User: The target is the bacterial response regulator MprA, and the binder is a 70-residue minibinder.
Target sequence: MNTRKKILLVDDDLDLLEQNKLLIESKGYEVITATSGKEGFEVFKKTKPDACVVDLIMEEHDSGFVLCYRIKNDEHGKKIPVFILTSATYDTGFKFGASTSEEREWIKADALIHKPVIIEEFVEKLEAFYELKK
Starting binder sequence: SIEDEELKIFKDLLKELIRMKKEGKSEKEIKKQIKKLFKVIRSIKNRFKNDEDKGIRLMGKIFTLIVNAQ
The structures and the binding outcomes discussed here are all computed, not measured, and could be wrong. The first design is K35F/F63T. On the binder's helix 2, Lys35 hydrogen-bonds to the target's Ser99 and forms a salt bridge with its Glu103. On helix 3, Phe63 packs among the target's Leu56, Phe65, Trp106, Ile107 and Leu112. What verdict would you give K35F/F63T for predicted binding to the target?

Advisor: Unfavourable; predicted binding goes down, so the parent sequence stays as it was. The model can't place the new side chains reliably. A likely reason is that Phe cannot replace Lys35's charge, while Thr is small and polar for a greasy pocket, but the two effects can't be separated.

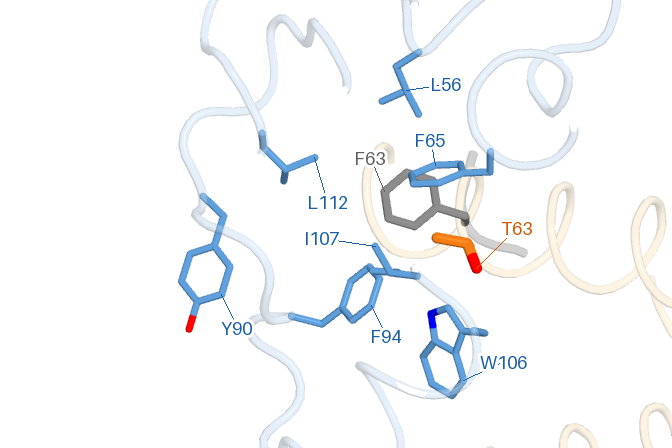
Close-up of F63T, with the old side chain gray, the new one orange and the target's residues, including Leu56, Phe65 and Trp106, blue. The close-ups each come from a single predicted structure, whose polar contacts are dashed; the discussion ignores those that don't recur across predictions.

User: Next is K35Q/V67F. Lys35 has the same contacts as before, and Val67, on helix 3, packs on the target's Leu56. Is predicted binding better after K35Q/V67F, or not?

Advisor: Not. It's predicted to be worse, and neither substitution is kept. Gln is neutral, so it can't keep the salt bridge to the target's Glu103, and Phe may be too large at position 67. With no dependable model of the new contacts, both remain guesses.

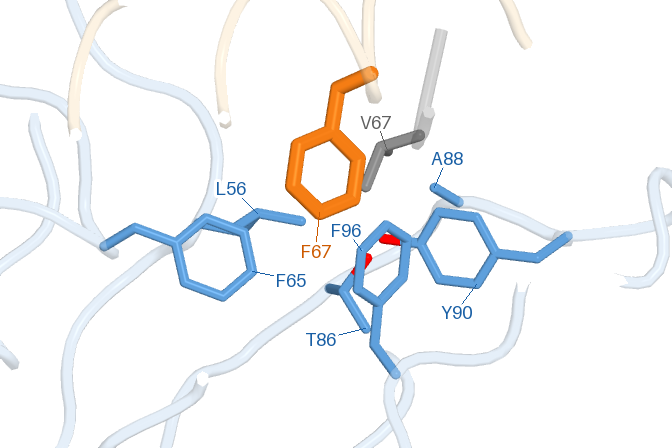
Close-up of V67F beside the target's Leu56, Ala88 and Phe96.

User: Now I41F/D53V/I62L. Ile41 on helix 2 and Ile62 on helix 3 both pack on the target's Trp106, while Asp53 on helix 3 forms a salt bridge with the target's Arg70. Is complex formation with the target predicted to be favoured or disfavoured by I41F/D53V/I62L?

Advisor: Disfavoured, by prediction, and the parent sequence is unchanged. The new contacts are too uncertain to read. Val has no charge to offer Arg70, which may contribute, though the other two substitutions could matter as much.

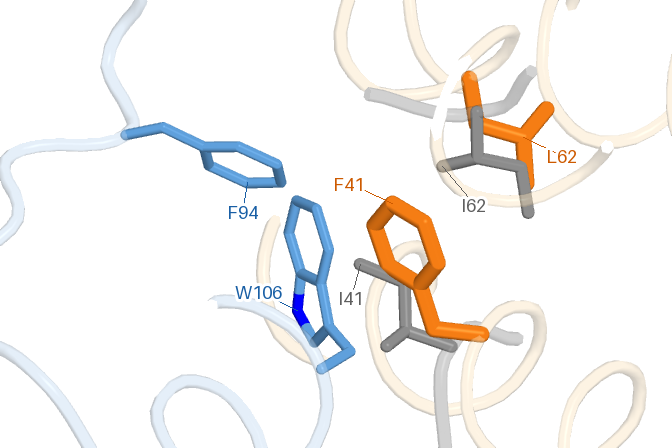
Close-up of I41F and I62L near the target's Phe94 and Trp106.

User: F38M/T64I comes next. Phe38, on helix 2, packs on the target's Ala98, Glu103 and Trp106. Thr64, on helix 3, makes no steady contact with the target. Would F38M/T64I disrupt predicted binding to the target?

Advisor: No, it is predicted to enhance binding, and both substitutions join the parent sequence. Met38 packs on the target's Phe96, Glu103 and Trp106, and Ile64 now packs on its Leu56 and Ile57. Ile34 also gains packing on Phe96, whereas Lys35 loses both its hydrogen bond and its salt bridge. The added greasy contact probably outweighs that loss.

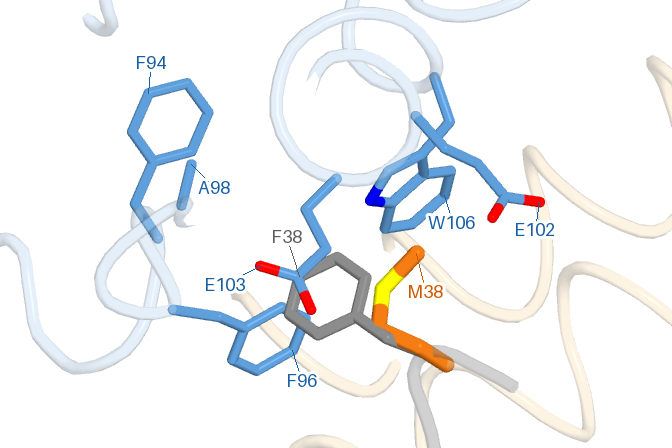
Close-up of F38M near the target's Phe96, Glu103 and Trp106.

User: Then I34V/R57N/F63Y. Ile34, on helix 2, packs on the target's Phe96. Arg57, on helix 3, sits near the target's Arg70, a like charge. Phe63 still fills its pocket, now touching the target's Phe94 too. If I34V/R57N/F63Y were adopted, would it be worth keeping for predicted binding?

Advisor: No, predicted binding declines sharply with it, and the parent sequence stands. Tyr adds a polar hydroxyl where Phe63 has mostly greasy neighbours, a plausible cost. Removing Arg57's like charge doesn't rescue the design, but the unreliable model leaves the blame unassigned.

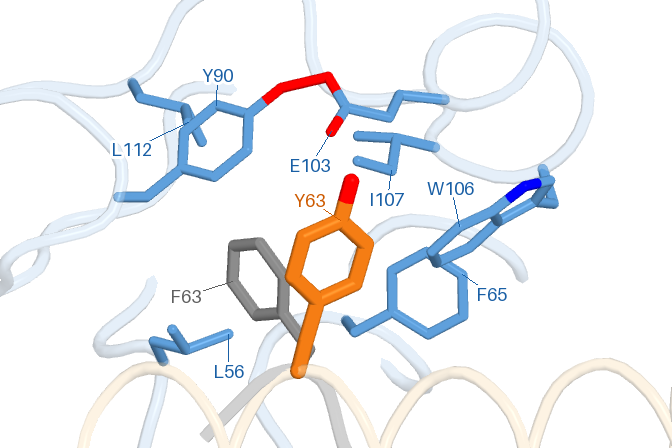
Close-up of F63Y among the target's Leu56, Phe65, Trp106 and Leu112.

User: I34R/I56V: keep or toss, going by predicted binding? Ile34 packs on the target's Phe96, and Ile56, on helix 3, packs on its Phe65, Val66 and Tyr69.

Advisor: Keep; predicted binding improves, and both substitutions are carried forward. Val56 holds the same three neighbours. Arg34 gives up the packing on Phe96 for light contact with the target's Ser99 and Glu103. Its positive charge near Glu103 may help, though the pair was tested together.

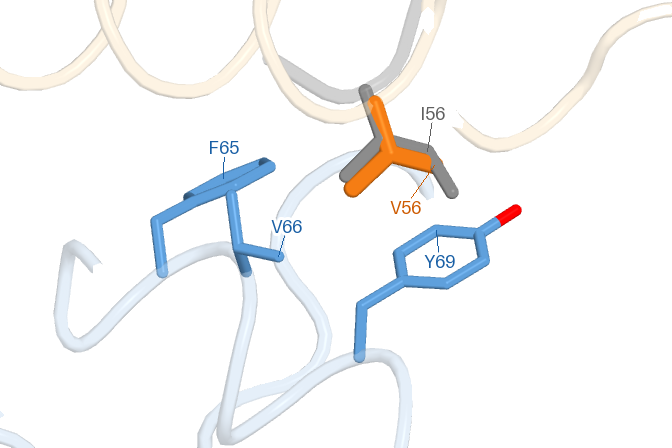
Close-up of I56V against the target's Phe65, Val66 and Tyr69.

User: What verdict would you give R34E/I41V/G60T/Q70H for predicted binding? Arg34 lightly touches the target's Ser99 and Glu103, and Ile41 packs on its Trp106. Gly60, on helix 3, grazes the target's Ser63 and Phe65. Gln70, at the C-terminal end, packs on its Asp91 and Phe94.

Advisor: Strongly unfavourable; predicted binding drops a long way, and none of the four is kept. R34E puts a negative charge near the target's Glu103, a likely source of repulsion. The new contacts can't be trusted, so the other three may share the blame.

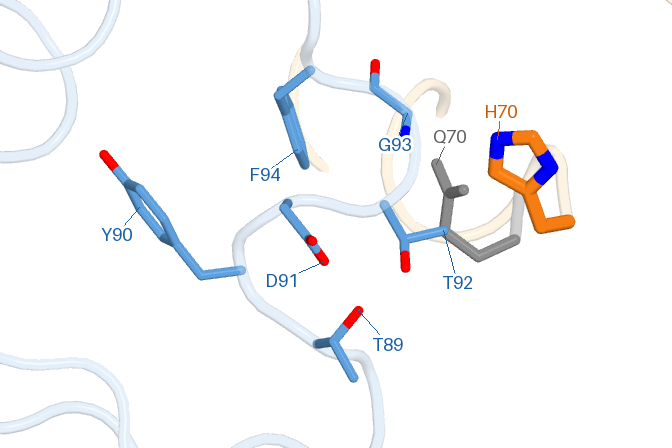
Close-up of Q70H near the target's Asp91 and Phe94.

User: Is predicted binding better after R34N/I64M, or not? Arg34 has the same light contacts, and Ile64 packs on the target's Leu56 and Ile57.

Advisor: Not. It's predicted to be worse, so Arg34 and Ile64 remain. Met64 keeps both neighbours and Asn34 packs on the target's Phe96, but the binder's whole pose shifts. Losing the positive charge near Glu103 may matter; the contacts alone don't settle it.

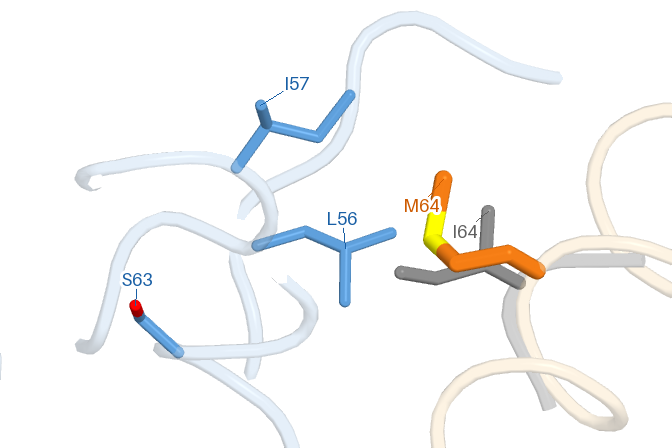
Close-up of I64M beside the target's Leu56 and Ile57.

User: Consider L17I/M38I/R42N. Leu17, on helix 1, packs on the target's Phe94. Met38 packs on its Glu102, Glu103 and Trp106, and Arg42, on helix 2, forms a salt bridge with Glu102. Is complex formation predicted to be favoured or disfavoured by L17I/M38I/R42N?

Advisor: Disfavoured, by prediction, and the parent sequence holds. Ile17 and Asn42 lose steady contact with the target, and Ile38 keeps only Glu102. A new salt bridge from Lys45 to the target's Glu105 and packing of Ile62 on Trp106 don't appear to compensate. Asn carries no charge to pair with Glu102, one probable cost among several.

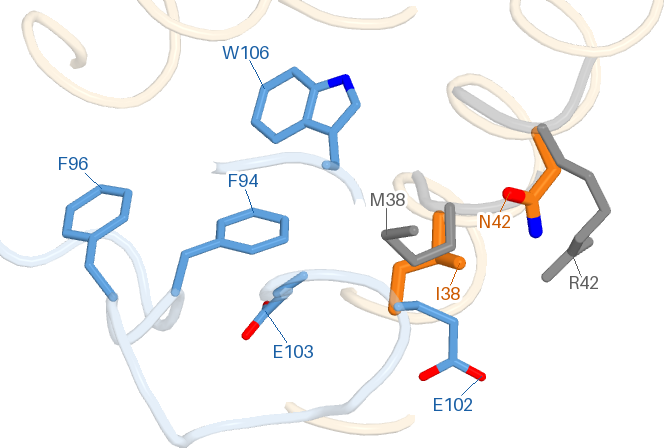
Close-up of M38I and R42N near the target's Glu102, Glu103 and Trp106.

User: Would R57E/M59R/F63L/Q70N disrupt predicted binding? Arg57 still sits near the target's Arg70. Met59, on helix 3, packs on the target's Phe65 and Trp106, Phe63 fills its pocket, and Gln70 packs on Asp91 and Phe94.

Advisor: Yes, predicted binding is badly disrupted, and all four are dropped. R57E offers Arg70 an opposite charge, yet the design still fails to gain. M59R puts a charge beside two aromatic residues and F63L gives up an aromatic ring, so either may be costly, but the model is too unsure to say which.

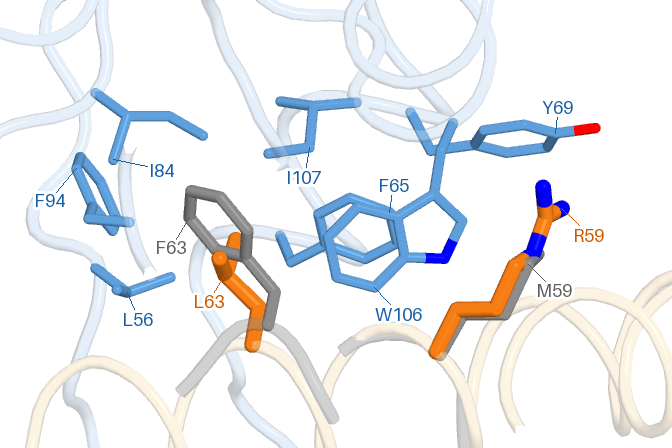
Close-up of F63L and M59R near the target's Leu56, Phe65 and Trp106.

User: If I41M/R42M/F63V/I64F were adopted, would it be worth keeping for predicted binding? Ile41 packs on the target's Trp106, Arg42 pairs with its Glu102, Phe63 sits in its pocket, and Ile64 packs on Leu56 and Ile57.

Advisor: No, predicted binding declines greatly with it, and the parent sequence is retained. Met42 can't form a salt bridge, and Val63 is much smaller than Phe. Both are reasonable suspects, but no trustworthy contacts single one out.

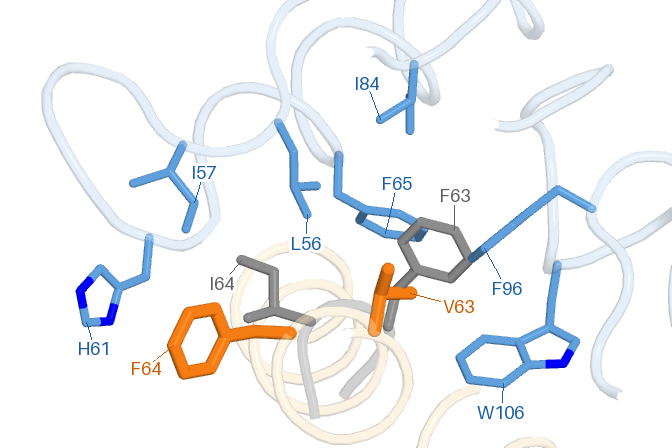
Close-up of F63V and I64F near the target's Leu56, Ile57 and Phe65.

User: I18V/K21Y/M59Q/I66V: keep or toss, by predicted binding? On helix 1, Ile18 has no steady target contact and Lys21 only brushes the target's Gly93, Phe94 and Lys95. On helix 3, Met59 packs on Phe65 and Trp106, and Ile66 on Phe94, Phe96 and Trp106.

Advisor: Keep; predicted binding improves, and all four enter the parent sequence. Val18 packs on the target's Phe94, and Tyr21 on Gly93 and Phe94. Gln59 keeps Phe65 and hydrogen-bonds to Trp106, while Val66 retains only Phe96. Arg34 gains packing on Phe96 and hydrogen bonds to Ser99 and Lys95's backbone; Val67 loses Ala88. Tyr21's aromatic ring probably suits Phe94 better than a charged Lys.

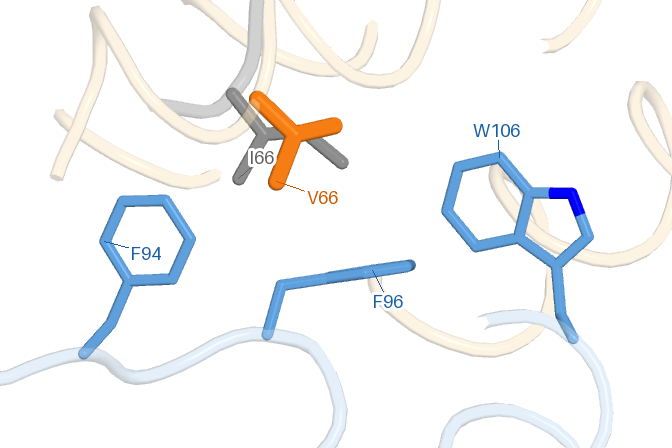
Close-up of I66V near the target's Phe94, Phe96 and Trp106.

User: What verdict would you give I9E/I62L/N68S for predicted binding? Ile9, on helix 1, and Asn68, on helix 3, have no steady target contact, while Ile62 packs on the target's Trp106.

Advisor: Favourable; predicted binding goes up, and the three are carried forward. The contacts don't explain it. Glu9 touches nothing on the target, Leu62 only grazes Trp106, and Ser68 lightly meets Ala88. Arg34 loses its contacts with Lys95's backbone and Phe96, and Val67 loses Leu56.

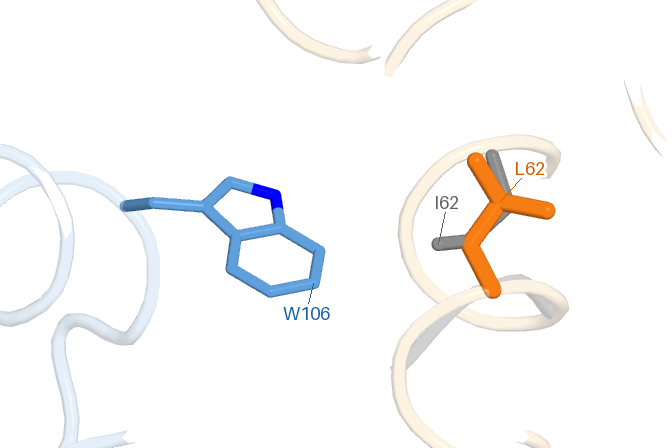
Close-up of I62L beside the target's Trp106.

User: Is predicted binding better after K8N/N46K, or not? Lys8, on helix 1, and Asn46, on helix 2, both lack steady contact with the target.

Advisor: Not better; it's predicted to be about the same, and the parent sequence is left alone. Neither new residue reaches the target, which fits the flat result. Arg34 does regain its hydrogen bond to the backbone of the target's Lys95, without a clear benefit.

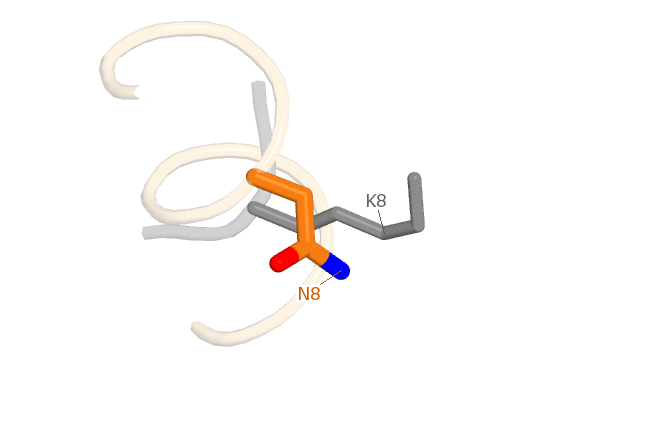
Close-up of K8N, where no target residue lies close enough to be drawn.

User: Is complex formation predicted to be favoured or disfavoured by M38H/L62I? Met38 packs on the target's Glu102, Glu103 and Trp106, and Leu62 only grazes Trp106.

Advisor: Strongly disfavoured, by prediction, so Met38 and Leu62 stay. His is more polar than Met and may suit Trp106 less well. Ile62 was present in earlier parent sequences, which hints at position 38, but the substitutions weren't separated and the new contacts are unclear.

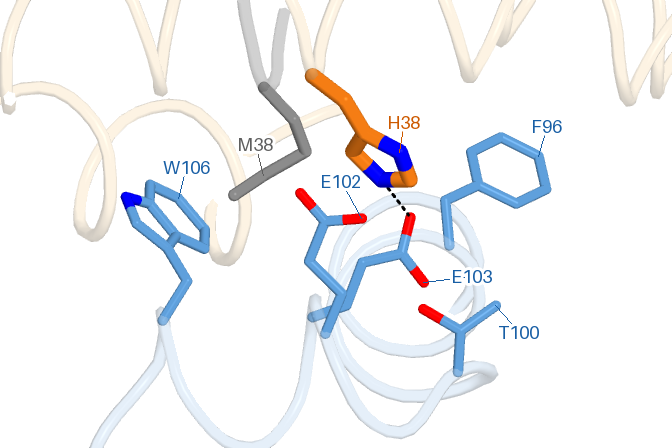
Close-up of M38H near the target's Glu102, Glu103 and Trp106.

User: Would E6F/F10W disrupt predicted binding? Both residues are on helix 1, and neither Glu6 nor Phe10 has a steady target contact.

Advisor: No, it is predicted to enhance binding, and both substitutions are kept. Trp10 now packs on the target's Trp106, a plausible gain from a larger aromatic side chain. Phe6 still touches nothing on the target, and Arg42 loses its packing on Glu102.

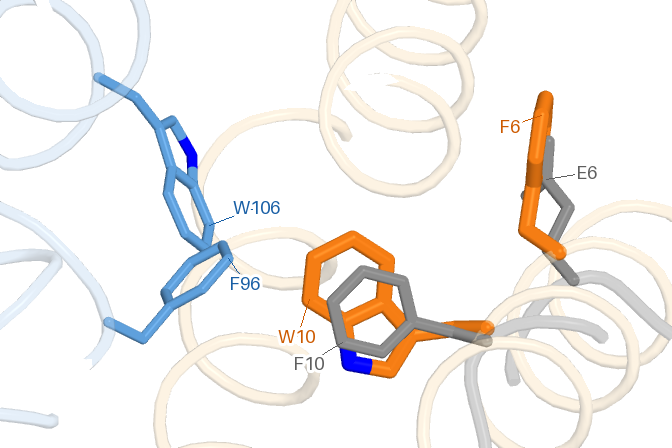
Close-up of F10W and E6F near the target's Phe96 and Trp106.

User: Which design comes out best overall?

Advisor: The one just described, E6F/F10W on top of everything carried forward. It is predicted to bind far better than the starting design.
Best binder sequence: SIEDEFLKEWKDLLKELVRMYKEGKSEKEIKKQRKKLMKVIRSIKNRFKNDEDKGVRLQGKLFILVVSAQ

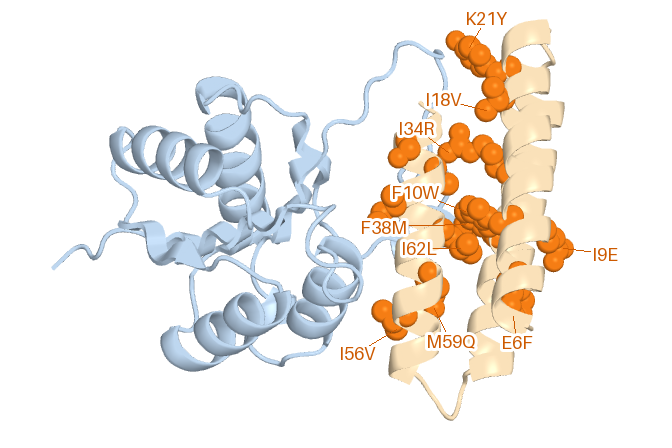
The whole complex, with the target pale blue, the binder pale orange and the side chains that differ from the start shown as orange spheres.

User: So what does this target want from a binder?

Advisor: The predictions favor a greasy, partly aromatic face around the target's Trp106, edged with positive charge. Phe63 is the clearest anchor: Thr, Tyr, Leu and Val there all appear in designs predicted to be worse, though always alongside other substitutions. Ile41 and Met38 also serve Trp106, and the alternatives tried from those parents fare worse in combination. Ile64 suits Leu56 and Ile57, and Val56 suits Phe65, Val66 and Tyr69.

On helix 1, the predictions favor Trp10 against Trp106, and Val18 and Tyr21 against Phe94. At the acidic edge, they favor Arg34 near Glu103 and Arg42 near Glu102; neutral replacements at either site, and Glu at 34, occur only in losing designs. Lys35's polar contacts look dispensable, since a favoured design loses them.

What to avoid, tentatively, is shrinking or adding polarity at Phe63, and placing negative charge beside Glu103. Arg57 near Arg70 looks like an obvious flaw, yet designs with Asn or Glu there are predicted to be far worse, with other substitutions present. Polarity isn't always harmful: Gln59 sits in a favoured design and hydrogen-bonds to Trp106.